The target was a bacterial protein containing a DUF503 domain.

Target sequence: MRIAAITFRLHAPWVHSLKEKRMIVKSIIGKLQSRFHVSAAEIDEQDTHQIIVVGVAAIVPHNAQADSLMDKISRFVEENCEAEIIDEEREVR

Its site was a face of beta strands and the adjoining loops, with small and hydrophobic side chains flanked by charged ones. Against it sat a 63-residue minibinder.

Starting design: RRRRSSRRRRRLLLLMLKAAHRMHDKFDEEELERMERAVESGELSEEEIDRMFDELAEMLERI

The two are predicted to dock like this:
Amino acid sequence: MRIAAITFRLHAPWVHSLKEKRMIVKSIIGKLQSRFHVSAAEIDEQDTHQIIVVGVAAIVPHNAQADSLMDKISRFVEENCEAEIIDEEREVR
Amino acid sequence: RRRRSSRRRRRLLLLMLKAAHRMHDKFDEEELERMERAVESGELSEEEIDRMFDELAEMLERI
């Protein structure tokens, strides 16, 4: 078994309050957890209104499944989150 | 000078431990909970964080 982990850095230039940010964060985390068998949370930049850093982690059988899952997650975030992906870091352990 | 985001690394490690916990029928739940509490304390050194990543990887290799 391996752990696939992916960290997204998202930019939401229209966000002007932590309340607005929290709504976006809760929405994408909920969608990720509903669509995929993953753990997801905001892992950095909690006090920055327009920057969202979300981590996603899942256990997969092999490296090939890790790559496939991370591709699906990345596409899902791009299609289902209004914030723009400005950085993406992947790791498999 | 600040080390590269040890808070971010701790939170990522915690997220990975929670992912492992979702498969609790394959893992020692008490050991995972111990590791989670250690990470949540915020007192782990970077070396201890690295060792905990390695420990989790070794647990995964057994299943």

Every structure and binding effect here was computed, and none was measured.

The binder's first helix laid Leu15, Met16 and Ala19 across the strands, while its Arg8 and Arg11 reached the target loop around Ile43. At the binder's other end, Leu56, Leu60 and Ile63 gathered around target Met1 and Ile3. Each trial mutated the best binder so far, which we'll call the baseline.

## Trial 1: positions 8 and 16

We began with arginine 8 to isoleucine and methionine 16 to glutamate: predicted binding was flat against the baseline. Ile8 kept target Asp44 but let go of Thr7 and Ile43. Glu16 gained a salt bridge to target Arg93 while sitting near the like-charged Glu91, so attraction and repulsion may have cancelled. Neither mutation was kept.

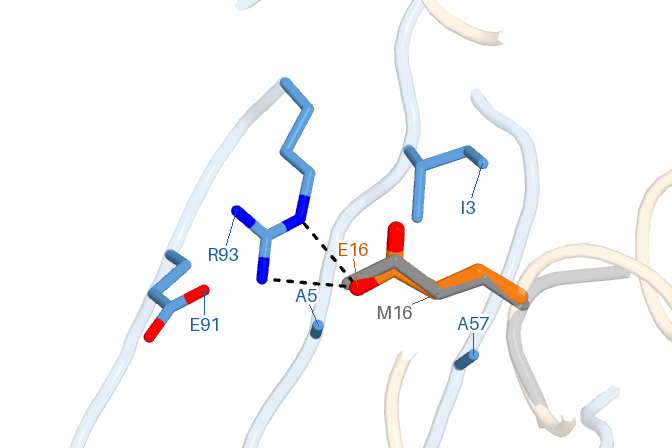
Methionine 16 (old, gray) to glutamate (new, orange), with target Ile3, Glu91 and Arg93 in blue. Here and below, any dashes link polar atoms that lie close in one sampled model; some don't hold up in repeat predictions, and the text doesn't count them.

## Trial 2: positions 19 and 20

Grafting alanine 19 to tryptophan and alanine 20 to tyrosine onto the baseline greatly loosened its modelled grip. Ala19 had rested on target Ala57 and made a backbone hydrogen bond to Ser39, while binder Ala20 grazed target Ile59. The variant could not be placed reliably, perhaps because the rings needed more room than this close approach allowed.

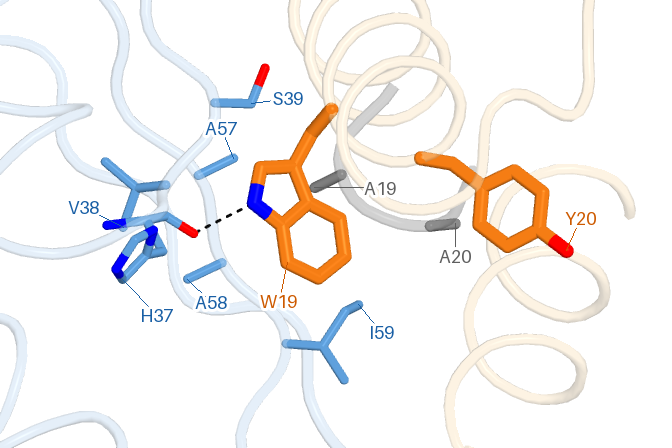
Alanine 19 to tryptophan and alanine 20 to tyrosine, near target Ser39, Ala57 and Ile59.

## Trial 3: positions 16 and 60

For methionine 16 to aspartate with leucine 60 to tryptophan, predicted binding was far lower. Met16 had lain against target Ile3, Glu91 and Arg93, and binder Leu60 against target Met1, Ile3 and Ile59. No convincing complex emerged. Either an acid near target Glu91 or the bulky tryptophan could have been responsible.

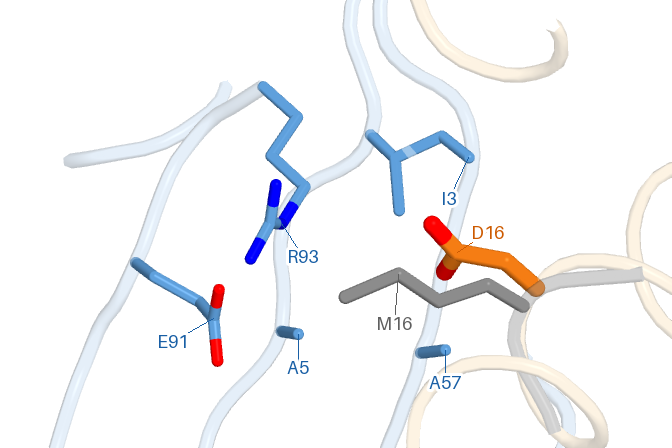
Methionine 16 to aspartate, laid onto the baseline's pose, with target Ile3, Glu91 and Arg93.

## Trial 4: positions 15 and 63

Against the baseline, leucine 15 to lysine with isoleucine 63 to threonine was predicted to make a much poorer binder. Leu15 had covered target Ser39, Ala40 and Gly55 through Ala57, and binder Ile63 had touched target Met1. The new placement was uncertain, but burying a charge on that largely nonpolar patch would probably be costly.

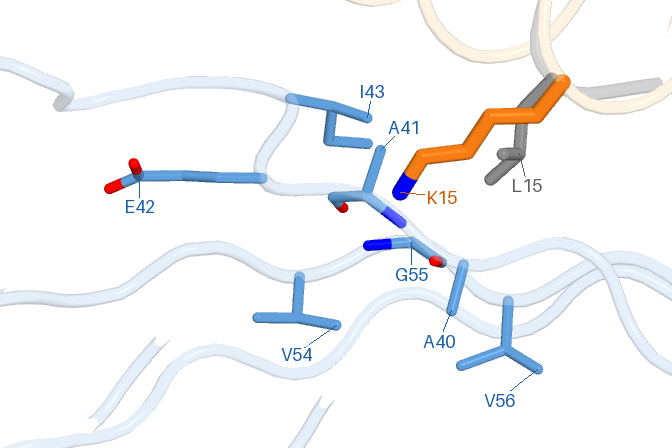
Leucine 15 to lysine, laid onto the baseline's pose, with target Ala40, Ile43 and Gly55.

## Trial 5: positions 15 and 22

The binder bearing leucine 15 to glutamine and arginine 22 to phenylalanine was predicted to stick far worse than the baseline. It found no dependable position. Since Arg22 had only brushed target His37, Val38 and Ser39, the likelier cause was replacing the well-packed leucine with a polar side chain.

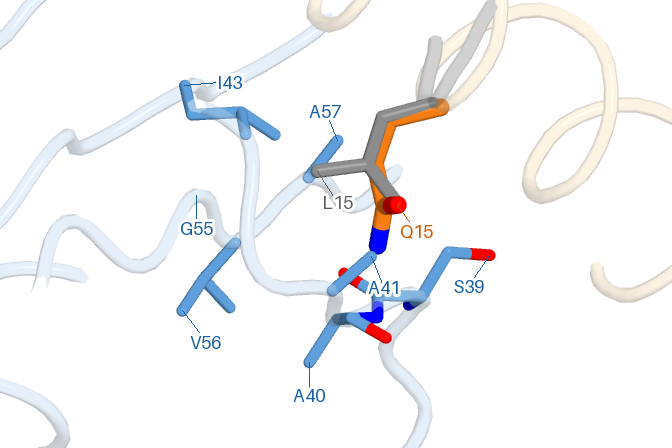
Leucine 15 to glutamine, laid onto the baseline's pose, with target Ser39, Ala40 and Gly55.

## Trial 6: positions 11 and 22

Arginine 11 to glutamine with arginine 22 to histidine was expected to leave affinity about intact. Gln11 still leaned on target Ile43 but lost the hydrogen bond to Gln46, and binder His22 stayed peripheral. A new salt bridge from binder Arg8 to target Asp44 may have compensated. The starting design remained the baseline.

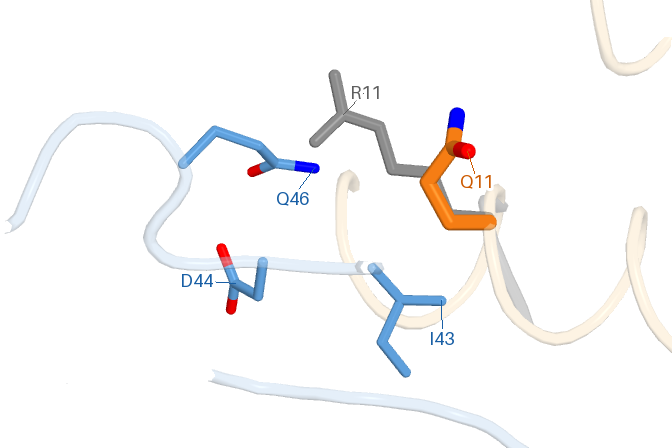
Arginine 11 to glutamine, beside target Ile43, Asp44 and Gln46.

## Trial 7: positions 11 and 15

Next came arginine 11 to methionine and leucine 15 to asparagine: predicted binding was sharply down. No trustworthy arrangement was found. Methionine could not replace arginine's hydrogen bond to target Gln46, but losing that bond had just been tolerated, so suspicion fell again on a polar residue at binder position 15.

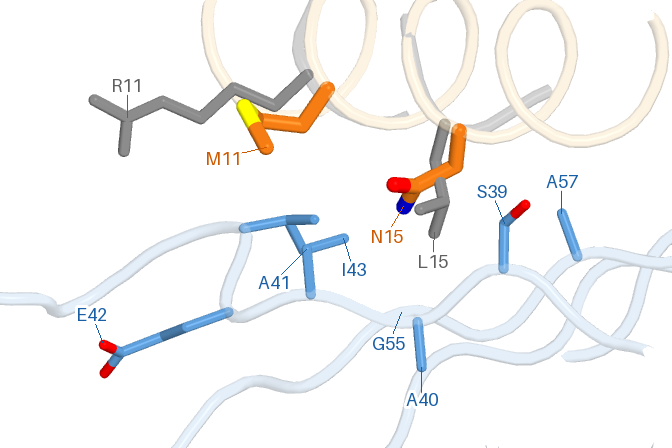
Leucine 15 to asparagine and arginine 11 to methionine, laid onto the baseline's pose, with target Ala40, Ile43 and Gly55.

## Trial 8: positions 8 and 63

Grafting arginine 8 to isoleucine and isoleucine 63 to alanine onto the baseline improved its modelled grip. The contacts did not explain why. Ile8 retained only target Asp44, binder Ala63 scarcely reached target Met1, and binder Leu60 lost target Ile59. Both mutations were carried into the new baseline.

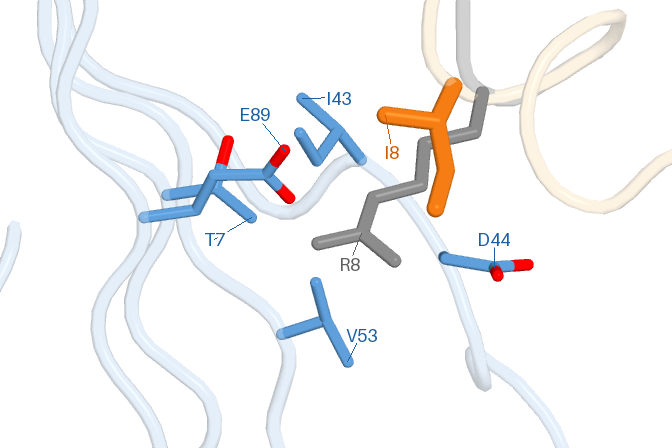
Arginine 8 to isoleucine, with target Thr7, Ile43 and Asp44.

## Trial 9: positions 8 and 63

For isoleucine 8 to lysine with alanine 63 to lysine, computed binding was lower. Lys8 added contact with target Ile43 and a salt bridge to Glu89, but binder Lys63 found no lasting partner. Binder Arg11 also lost its hydrogen bond to the backbone of target Ile43. The new charge pair was apparently not enough, and the baseline stood.

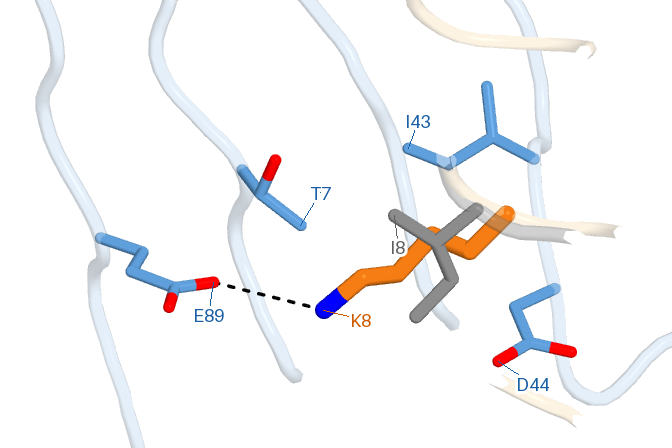
Isoleucine 8 to lysine, with target Ile43, Asp44 and Glu89.

## Trial 10: positions 12 and 19

Against the baseline, leucine 12 to methionine with alanine 19 to tyrosine was predicted to leave a far poorer binder. Leu12 had only skimmed target Ala5, Thr7 and Glu91, whereas binder Ala19 sat close against target Ser39, Ala57 and Ile59. The complex was unresolved, and crowding by the tyrosine seemed the more plausible cause.

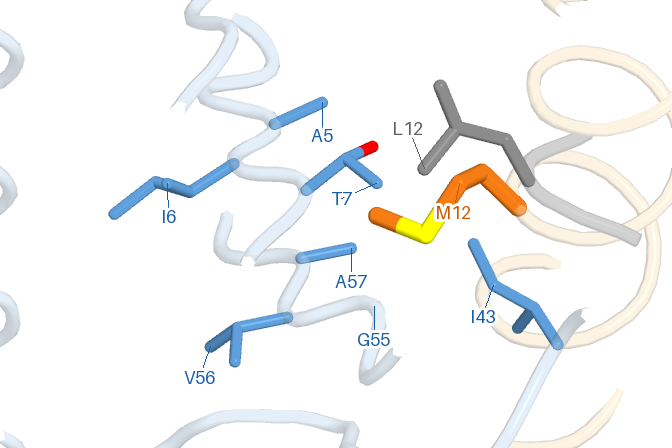
Leucine 12 to methionine, near target Ala5, Thr7 and Gly55.

## Trial 11: positions 16 and 60

The binder bearing methionine 16 to glutamine and leucine 60 to phenylalanine was modelled as sticking much worse than the baseline. Both original residues had pressed on target Ile3, and the variant had no reliable placement. Added polarity at one position, added bulk at the other, or both may have spoiled that packing.

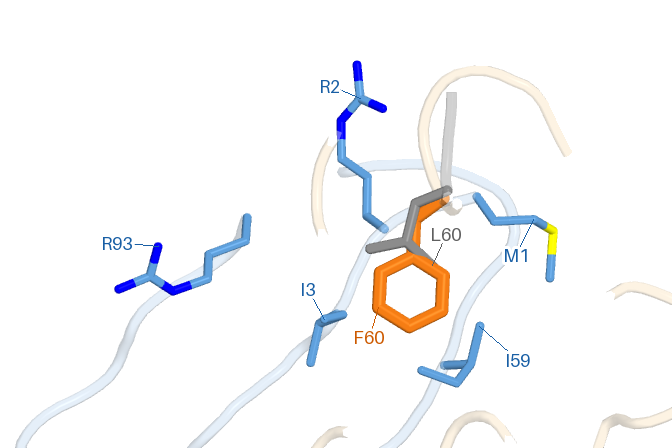
Leucine 60 to phenylalanine, with target Met1, Ile3 and Ile59.

## Trial 12: positions 11 and 22

Arginine 11 to lysine with arginine 22 to glutamine was expected to leave affinity essentially unchanged. Lys11 stayed against target Ile43 without arginine's hydrogen bonds, suggesting that these were dispensable, and binder Gln22 remained at the margin. The backbone hydrogen bond to target Ser39 shifted from binder Ala19 to Leu15. Neither mutation was adopted.

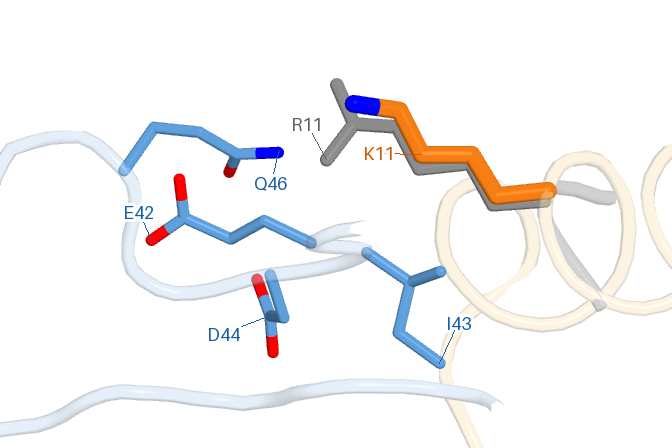
Arginine 11 to lysine, beside target Ile43, Asp44 and Gln46.

## Trial 13: positions 12 and 19

Then came leucine 12 to tryptophan and alanine 19 to glycine: predicted binding fell far below the baseline. With no credible complex to inspect, two explanations remained open. Tryptophan may have been too large near target Ala5 and Thr7, or glycine may have weakened the helix while removing the methyl group that met target Ala57 and Ile59.

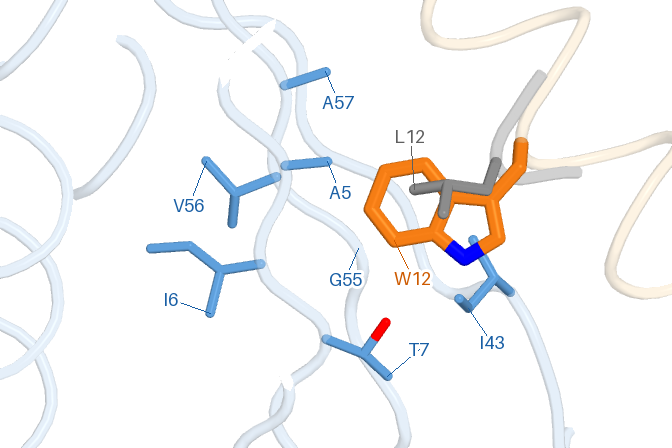
Leucine 12 to tryptophan, near target Ala5, Thr7 and Gly55.

## Trial 14: positions 8 and 15

Putting isoleucine 8 to threonine and leucine 15 to tryptophan into the baseline severely loosened its predicted grip. Ile8 had touched target Asp44, and binder Leu15 had fitted against target Ser39, Ala40 and Gly55. The variant's position was uncertain, which hinted that this patch needed a suitable size as well as hydrophobicity.

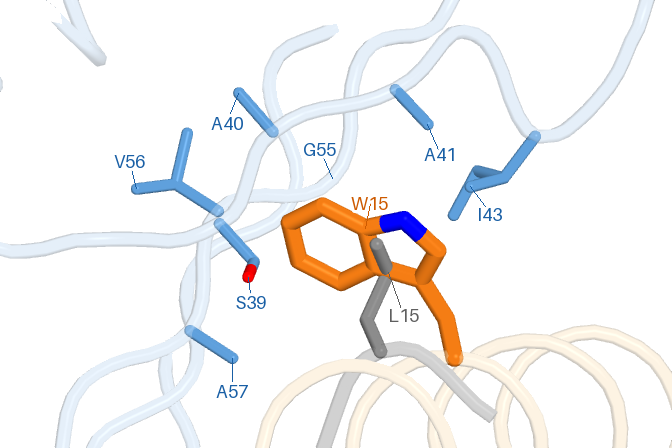
Leucine 15 to tryptophan, with target Ser39, Ala40 and Gly55.

## Trial 15: positions 27 and 56

For phenylalanine 27 to valine with leucine 56 to phenylalanine, modelled binding was much lower. Position 27 had no stable target contact before or after, and Phe56 still met target Ile3. Despite some new contacts elsewhere, binder Met16 came away from target Glu91 and Arg93. The mutations may have disturbed the binder's own packing.

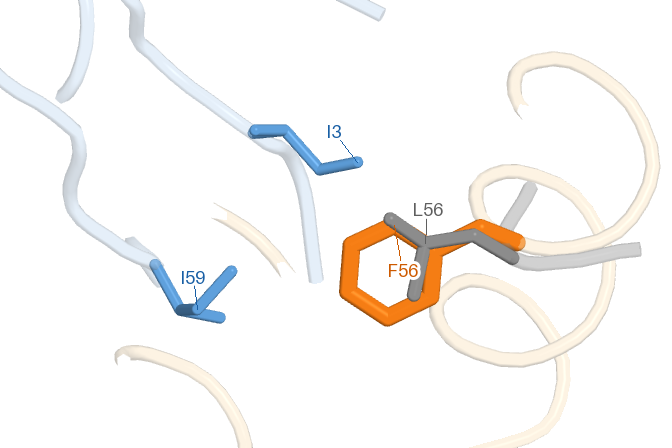
Leucine 56 to phenylalanine, beside target Ile3 and Ile59.

## Trial 16: positions 12 and 60

Against the baseline, leucine 12 to methionine with leucine 60 to valine was predicted to make a far better binder. Where Leu12 had made only glancing contact, Met12 settled onto target Ala5 and Gly55. Val60 kept target Met1 and Ile3 and added Arg2 and Ile59. The backbones of binder Val60 and Glu61 also gained hydrogen bonds to the backbone of target Met1.

The shorter valine probably let the chains draw together, while flexible methionine could reach small residues on the strands. Neither mutation was tested alone, and both entered the new baseline.

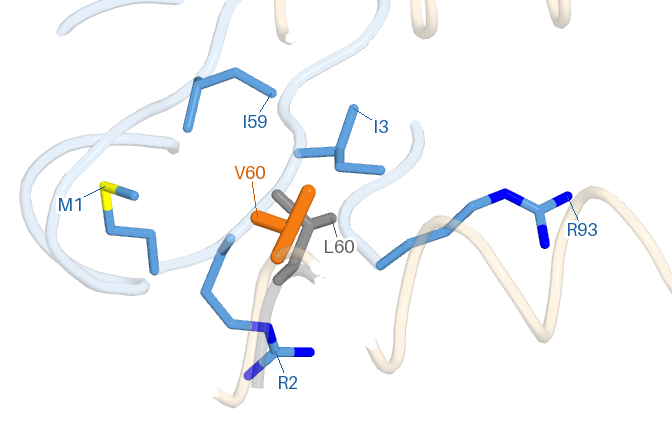
Leucine 60 to valine, with target Met1, Arg2, Ile3 and Ile59.

## Trial 17: positions 11 and 61

The binder bearing arginine 11 to lysine and glutamate 61 to glutamine was predicted to stick about as well as the baseline. Lys11 again gave up arginine's hydrogen bonds but held onto target Ile43. Gln61 preserved the bond to target Met1, as one might expect for a contact between backbones. The baseline stayed.

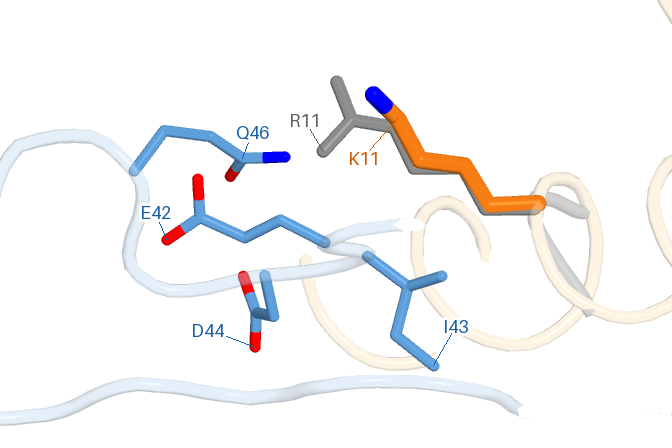
Arginine 11 to lysine, with target Glu42, Ile43 and Gln46.

## Trial 18: positions 56 and 61

Leucine 56 to phenylalanine with glutamate 61 to proline was expected to lower affinity greatly. Both positions kept their target partners, Ile3 and Met1 respectively. However, binder Val60 lost its backbone bond to target Met1, and binder Met16 and Ala19 lost target Glu91 and Ile59. Proline may have distorted the helix end, though Phe56 had now appeared in two large predicted losses.

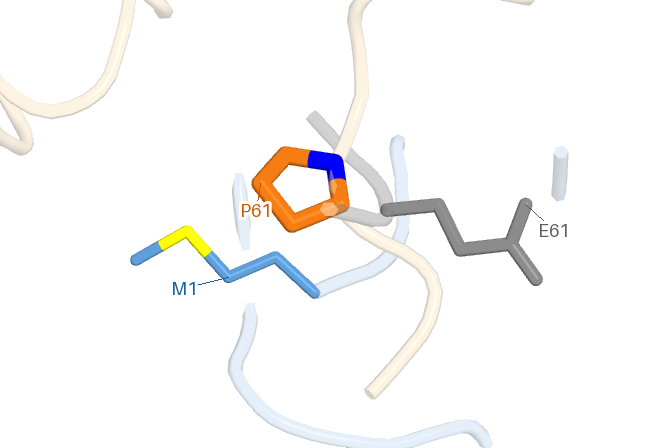
Glutamate 61 to proline, beside target Met1.

## Trial 19: positions 22 and 60

Next were arginine 22 to tryptophan and valine 60 to isoleucine: predicted binding was steeply down from the baseline. Trp22 now rested on target His37, binder Ile60 kept all of valine's contacts, and binder Met16 lost target Glu91. These modest shifts did not explain so large a drop, and neither mutation was kept.

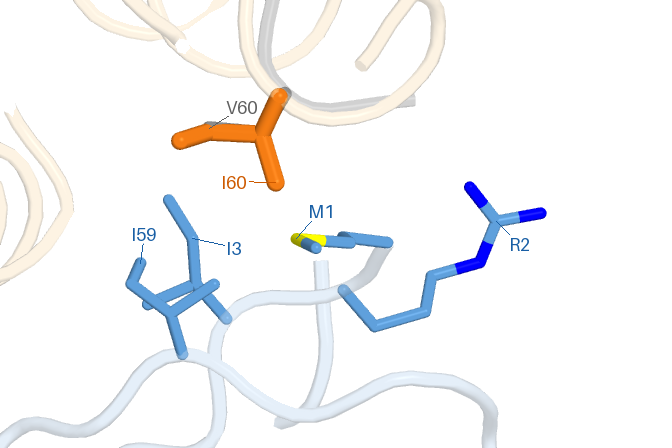
Valine 60 to isoleucine, with target Met1, Arg2, Ile3 and Ile59.

## What the predictions favored

The best design overall came from trial 16 and was predicted to bind far better than the start. It carried arginine 8 to isoleucine, leucine 12 to methionine, leucine 60 to valine and isoleucine 63 to alanine.

Final design: RRRRSSRIRRRMLLLMLKAAHRMHDKFDEEELERMERAVESGELSEEEIDRMFDELAEMVERA

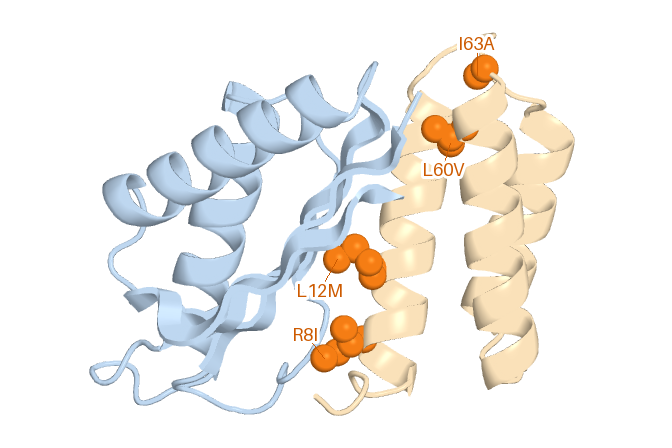
The final complex, with the target pale blue, the binder pale orange and side chains that differ from the start as orange spheres.

So what did this target want? Mutations always came in pairs, so the lessons for single positions are inferences. The predictions favored a close-fitting nonpolar face on the binder's first helix: flexible Met12 over target Ala5 and Gly55, medium-sized Leu15 over target Ala40 and Gly55, Met16 across target Ile3, Glu91 and Arg93, and small Ala19 beside target Ser39. They also favored a second anchor, with binder Leu56 and compact Val60 on target Ile3, and the binder's backbone at 60 and 61 bonded to target Met1.

At the binder's edges, isoleucine at 8 paired with alanine at 63 was preferred to lysines, while positions 11, 22 and 61 tolerated some polar replacements. The predictions argued against polar or charged residues at 15, glycine at 19 and proline at 61, and showed no benefit from replacing Met16. Above all, they favored avoiding extra bulk: every variant that introduced phenylalanine, tyrosine or tryptophan was predicted to bind far worse.